# Mutating a nanobody against a hemerythrin-like domain

A leucine lies exposed on a helical face of the target, a hydrophobic side chain on a surface rich in aspartate and glutamate. The target is a hemerythrin-like domain-containing protein from a hydrothermal vent metagenome, and the binder is a 115-residue nanobody. Every structure and binding outcome described here is computed, not measured.

Target sequence: MALIVWNEGRYGVNIKEIDNQHKQLVDVINLLQSAMSEGKGKQVLGEILGDMAQYAKGHFATEEKIMKTNGYSGYDDQKKEHDAFVAKAVALKTDFDGGRITLSVDTLTFLKNWLDGHIANEDQKYSSFLNAKGVV

Starting nanobody: QVQLQESGGGLVQPGGSLRLSCAASGSISDLRRVGWYRQPPGKQREWVATIYRSGVILYADSVKGRFAISRDNAKNTVYLQMNDLKPEDTAVYYCNAFYRGESSWGQGTQVTVSS

Computed backbone of the complex, before any changes:
């Protein structure tokens, strides 16, 4: 069962590149949950965590560029949240690879809640502004 | 950005087999991962299988035991062997690669499983 089920009404921001990237982040989180529920080993889970950290960083860089280029007033708040998530995802990957932690339901719940809340709430705040500027 | 091109789709009867190919413009050994996704008619895109540079392979539950992903670095191609095909496997199949923080998609190839 998927941890996040994509819903266009809840998650869509009507910006093709961003919506595709959000869908990919959702895919990576759901893959992590599936791999954990199947009891996949450290090497497999580490690959998926690495995907999540790298893809989130690239996705946020795309959002930040679009927001800054178009003068979105919420840029600083978005960047602050983005930097915090990337730092947490990198720390999770590093600690997991080093054997200091195992992945748990609490880890999945944190990632789910963060991604769901960010896409459904914070990213929705920029959609009408950017769409009005022709960013679709 | 890596350019990807899928091929090998077609019409097949239930229980049949197809092999999809995903050819890359650059060296696939440089790609962190290559994956197959599919979009059934009227549904959202769903993940099918992934092969990582490390050799790690993952499958969606719906295709385990029937599909096999592999890669041939010399031919710069990733394959999806699809056996025992069912009507619910009908979809446009896309390959996706991840390289240097960026995701690239092919244009897709149609697979139709119908009697």

Numbering runs sequentially along each chain, without an antibody scheme. The leucine is target L31, and the starting nanobody covers it with framework W47 and CDR2 L58. In CDR1, R32 and R33 pair with the target's acidic E47/D51 patch, while CDR3 lies against target Q24, Q54 and Y55. Each mutant is made from the best design so far and compared with it.

## F98W

F98W, in CDR3, is expected to be a stronger binder. The phenylalanine rests on target Q54 and Y55. Tryptophan keeps Y55 and reaches target Q24, with both packing and a hydrogen bond, while binder S103 leaves Y55. The larger ring and its NH donor probably suit this partly polar surface. The mutation is kept.

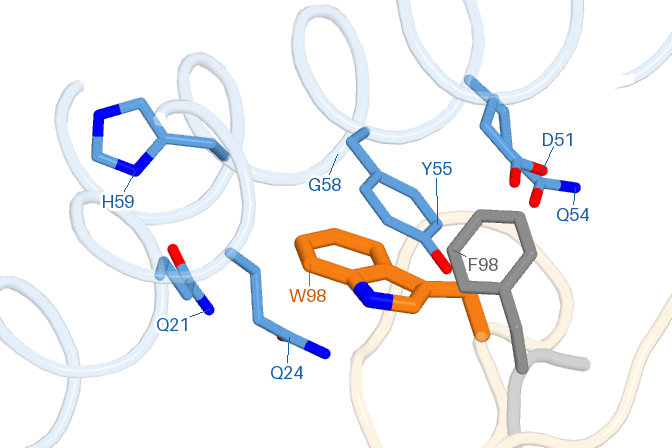
F98W near target Q24, D51, Q54 and Y55, with the old side chain gray, the new one orange and target residues blue. These views use one predicted model apiece and draw its polar contacts as dashes; the text counts only contacts that most of the models share.

## Y52F/I57L

Predicted binding is stronger with Y52F/I57L, both in CDR2. Y52 lies on target E47 and D51, hydrogen-bonding to the latter. In a shifted pose, F52 packs against target L31, V44, E47 and I48, a more hydrophobic setting that plausibly suits a ring without a hydroxyl.

Position 57, previously without a lasting contact, gains a backbone hydrogen bond to target K40, although binder R32 loses its salt bridge to E47. Neither mutation can be credited alone, and both are carried forward.

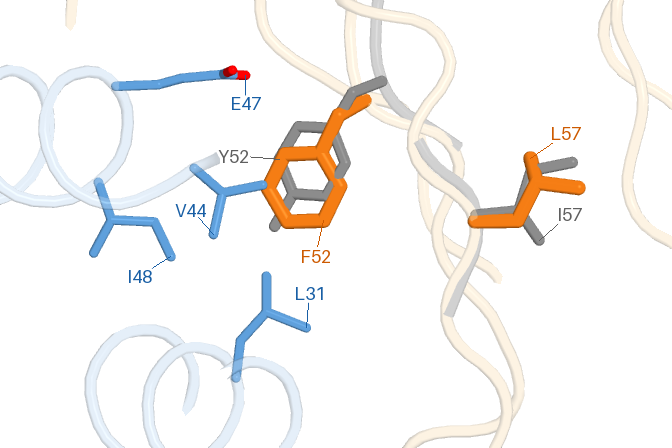
Y52F/I57L with target L31, V44, E47 and I48, the old binder superimposed on the new pose.

## L58F/N96S

L58F/N96S is expected to be a much weaker binder. In CDR2, L58 sits against target A35 and K40, whereas phenylalanine contacts L31, A35 and I48. Position 96, in CDR3, only grazes target Q24 either way. Binder R32 loses its salt bridge to D51, and R33 leaves L31. The bulkier ring may unsettle the interface, but the serine's share is unknown. The pair is dropped.

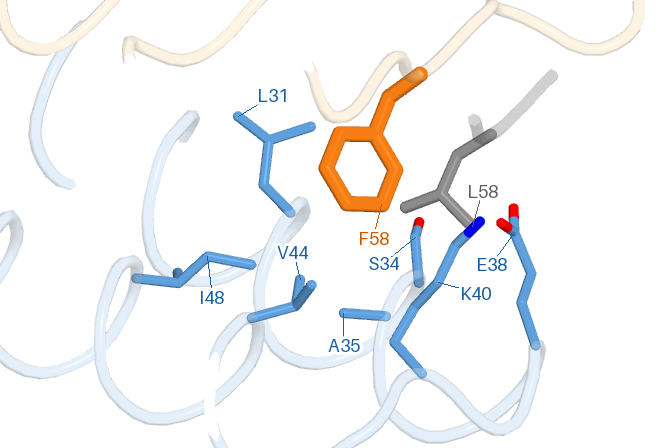
L58F among target L31, A35, K40 and I48.

## N96R/S103V

With N96R/S103V in CDR3, predicted binding is weaker. R96 gains a hydrogen bond to target Q24 and a salt bridge to D27, but framework R45 loses its own bridge to D27, so the new arginine may merely replace an existing partner. Valine packs on Q24 but cannot keep the serine's hydrogen bond, and framework Q44 lets go of target W6. Neither mutation is kept.

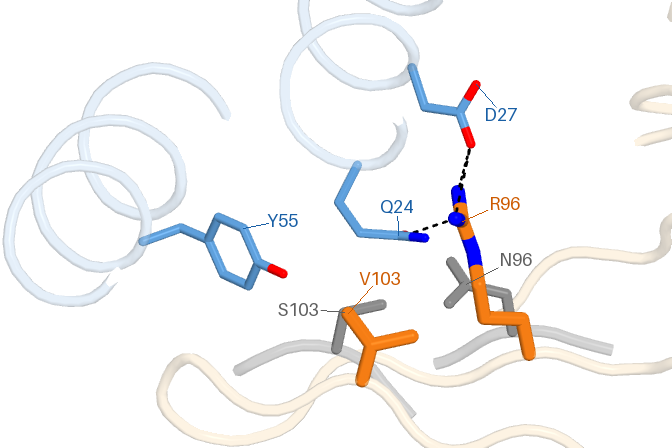
N96R/S103V beside target Q24, D27 and Y55.

## W98S

W98S weakens predicted binding. In the best design so far, this CDR3 tryptophan spreads over target V28, D51 and Y55, while serine only brushes D51. Together with F98W, this suggests that the surface rewards a broad aromatic side chain. W98 stays.

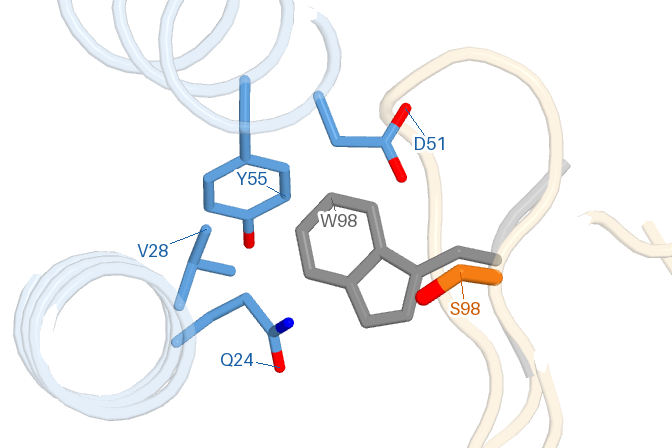
W98S near target Q24, V28, D51 and Y55.

## R53K/Y59S

R53K/Y59S leaves predicted binding about the same. Both CDR2 positions are peripheral: R53 has a marginal contact with target E47 that lysine lacks, and position 59 only skims E38 before and after. Binder T50 and F52 come off target L31 without evident cost. The pair is not adopted.

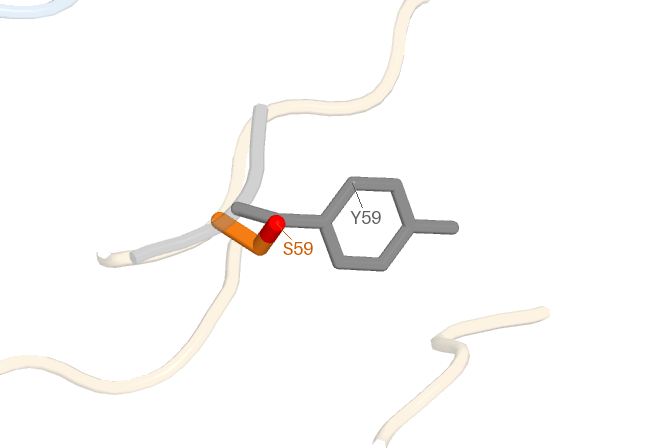
Y59S, with no target residue close enough to be drawn.

## R100D/G101V

R100D/G101V, in CDR3, is expected to be a weaker binder. The backbones of R100 and G101 hydrogen-bond to target Q54 and D51, respectively. Both bonds disappear, leaving aspartate at the fringe of D51 and valine against Q54. Valine may restrict a turn that glycine allows, and aspartate may be repelled by the acidic patch. The original loop is retained.

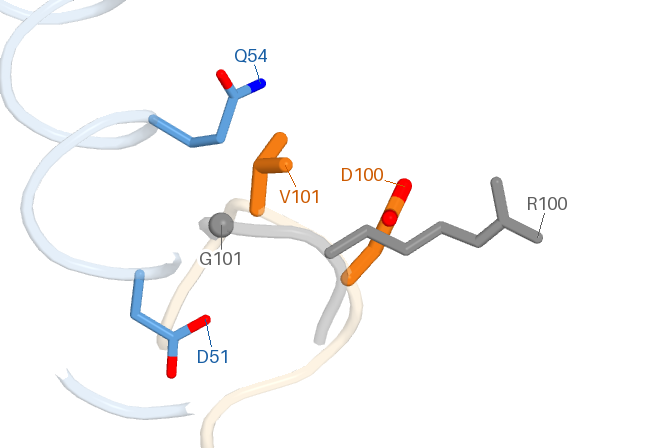
R100D/G101V next to target D51 and Q54.

## R33K

Predicted binding is essentially unchanged by R33K in CDR1. Like arginine, lysine packs on target L31 and forms a salt bridge with D51. It adds a backbone hydrogen bond to E47, while binder G101 loses its bond to D51. Either long, positive side chain appears to serve, and R33 remains.

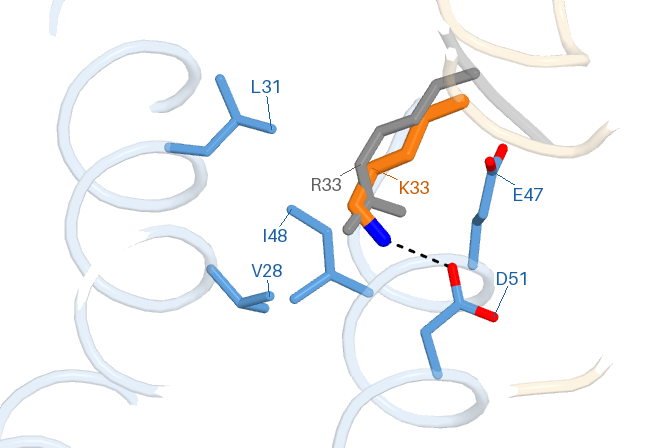
R33K with target L31, E47 and D51.

## F52L/V56Q

Predicted binding is far weaker for F52L/V56Q in CDR2. Leucine keeps target V44, E47 and I48 but misses L31. Glutamine keeps V44 but gives up valine's packing on K40 and Q43. New hydrogen bonds form to E47, while the CDR3 backbone bonds to Q54 and D51 vanish. A poorer hydrophobic fit is a plausible cause, though the two mutations cannot be separated. Both are discarded.

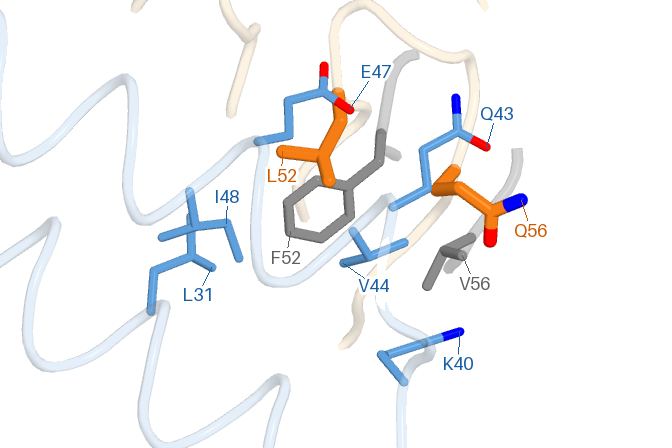
F52L/V56Q against target L31, K40, Q43, V44, E47 and I48.

## R32G/N96Y

R32G/N96Y is expected to bind about as well as the best design so far. Glycine removes CDR1 R32's packing on target E47 and its salt bridge to D51. In CDR3, tyrosine trades a faint contact with Q24 for one with L31. The salt bridge seems dispensable, unless the tyrosine or small gains in CDR2 compensate. Neither mutation is carried forward.

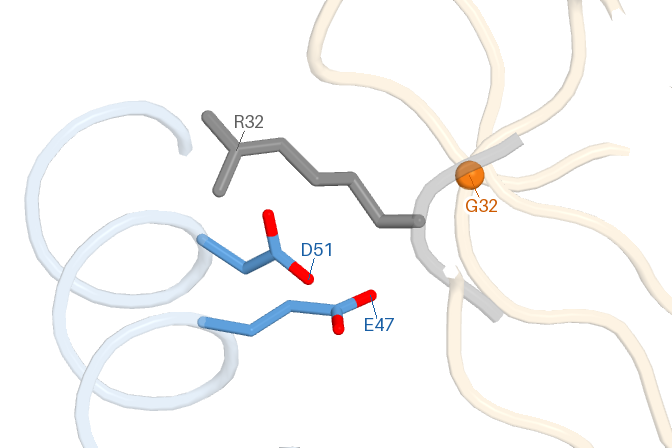
R32G near target E47 and D51.

## V56L

V56L, in CDR2, makes little difference to predicted binding. Leucine keeps valine's packing on target K40 and Q43 but loses V44, and binder F52 loses I48. This spot apparently accepts either aliphatic side chain. V56 stays.

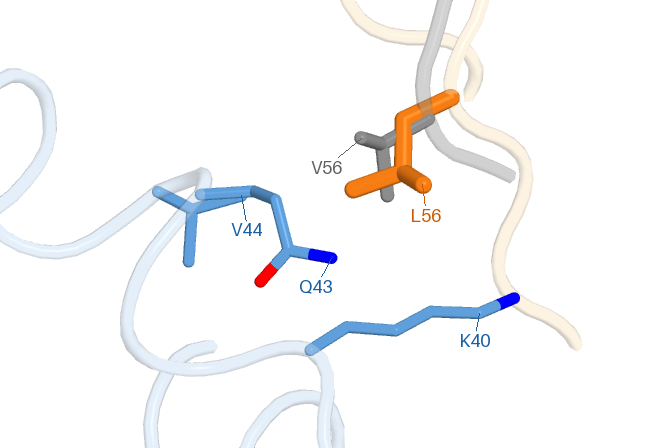
V56L beside target K40, Q43 and V44.

## R32K/R33N

R32K/R33N, in CDR1, is expected to be a weaker binder. Both arginines form salt bridges with target D51. The mutant adopts a different pose without either bridge, with K32 just reaching Q54 and N33 lying on Y55. Since R32G/N96Y and R33K are tolerated, losing the long, positive side chain at 33 is the likelier cause, though it is not tested alone. The pair is dropped.

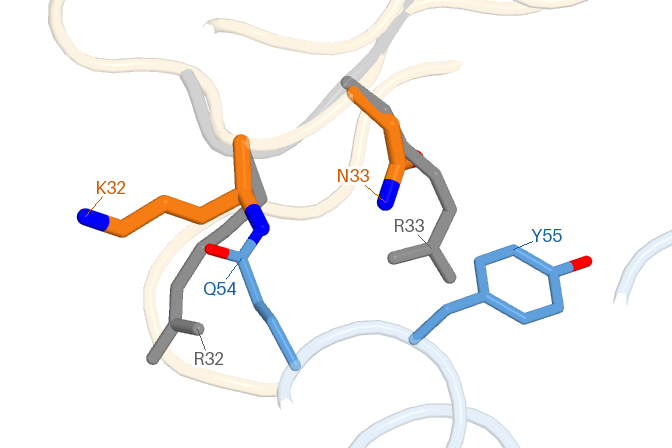
R32K/R33N with target Q54 and Y55, the old binder superimposed on the new pose.

## R32H/S54N

R32H/S54N strengthens predicted binding. In CDR1, histidine replaces arginine's salt bridge to target D51 with a hydrogen bond and packs against both E47 and D51. In CDR2, S54 has no persistent contact, whereas asparagine hydrogen-bonds to the backbone of target Q43. A compact ring on the acidic patch and a polar side chain with more reach could each help. Both mutations are carried forward.

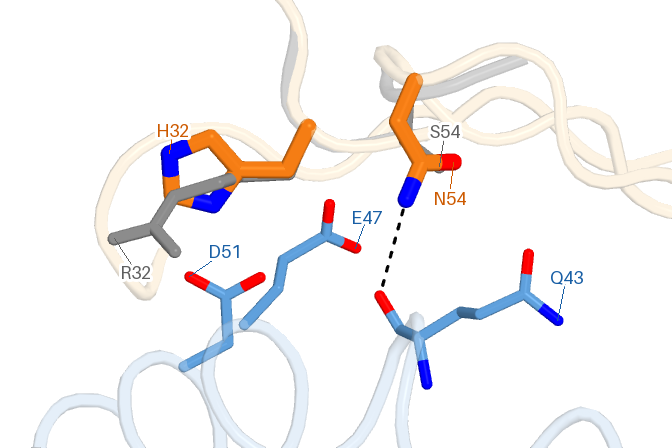
R32H/S54N with target Q43, E47 and D51.

## L58R

Predicted binding is much weaker with L58R. This CDR2 leucine nestles among target L31, A35, E38 and K40, and with arginine the prediction finds no reliable pose, so its contacts cannot be described. A long, charged side chain probably fits badly between L31 and K40, even with E38 nearby. L58 stays.

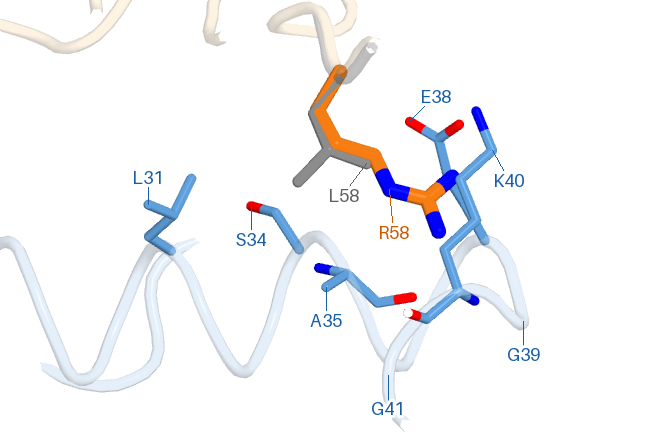
L58R near target L31, A35, E38 and K40, the mutant superimposed on the earlier design's pose.

## H32N/N54R

H32N/N54R is expected to be neither a stronger nor a weaker binder. In CDR1, asparagine keeps the hydrogen bond to target D51 but loses histidine's packing. In CDR2, arginine both packs on and hydrogen-bonds to target Q43. A salt bridge to E47 passes from binder R33 to R53, so gains and losses may cancel. The pair is not adopted.

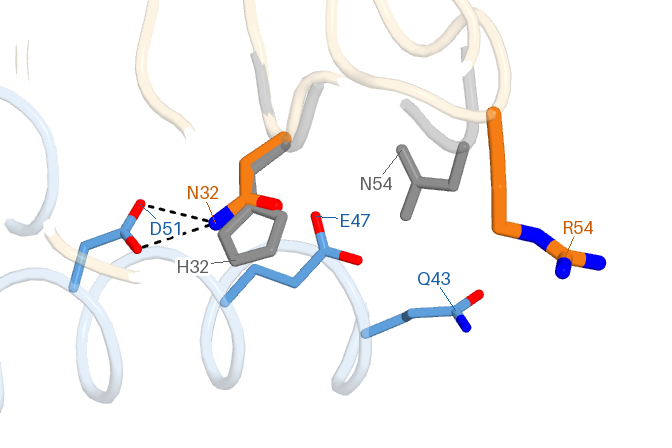
H32N/N54R with target Q43, E47 and D51.

## S103W

S103W, in CDR3, is expected to be a far weaker binder. Tryptophan replaces the serine's hydrogen bond to target Q24 with packing on Q24, V28 and Y55. Binder W98 loses V28, and the R100 and G101 backbone bonds disappear. The second indole probably competes with W98 for the same surface and distorts the loop. S103 stays.

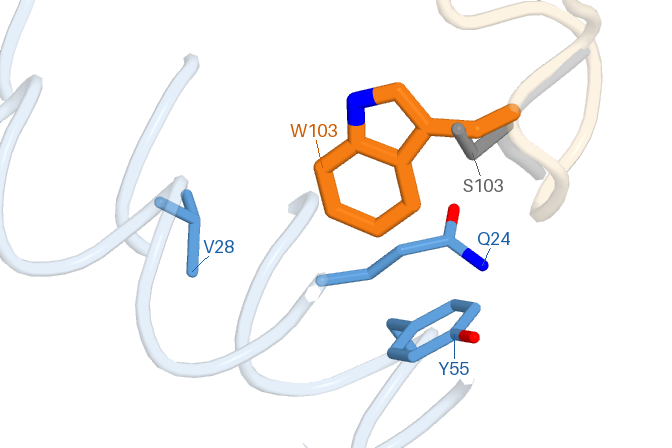
S103W against target Q24, V28 and Y55.

## The resulting design

The best design overall carries R32H/Y52F/S54N/I57L/F98W. Its predicted binding is far stronger than that of the starting nanobody, and its interface is modelled with confidence.

Final nanobody: QVQLQESGGGLVQPGGSLRLSCAASGSISDLHRVGWYRQPPGKQREWVATIFRNGVLLYADSVKGRFAISRDNAKNTVYLQMNDLKPEDTAVYYCNAWYRGESSWGQGTQVTVSS

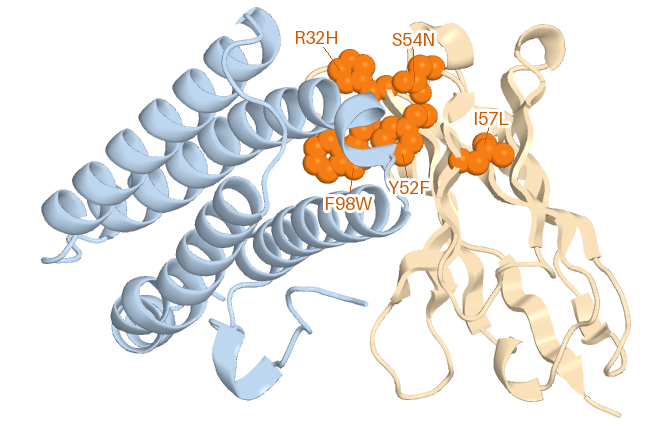
The final complex, with the target pale blue, the binder pale orange and side chains that differ from the start as orange spheres.

## What this target wants

The predictions favor hydrophobic cover for the target surface around L31, A35, V44 and I48: binder F52 and L58, valine or leucine at 56, and support from W47. In CDR3, they favor tryptophan at 98 over target V28 and Y55, a small polar residue at 103 facing Q24, and R100 and G101 for their backbone bonds to Q54 and D51.

At the target's E47/D51 patch, the models accept arginine or lysine at binder position 33. Position 32 is more permissive, and histidine or asparagine there works well alongside a hydrogen-bond donor at 54 that reaches target Q43. Framework R45 and K64 pair with target D27 and E38.

The predictions argue against arginine at 58, a small side chain at 98 and a bulky one at 103. On evidence from paired mutations only, they also disfavor phenylalanine at 58, F52L/V56Q, R100D/G101V and removing the charge at 33. Added contacts that displace existing ones tend not to strengthen predicted binding.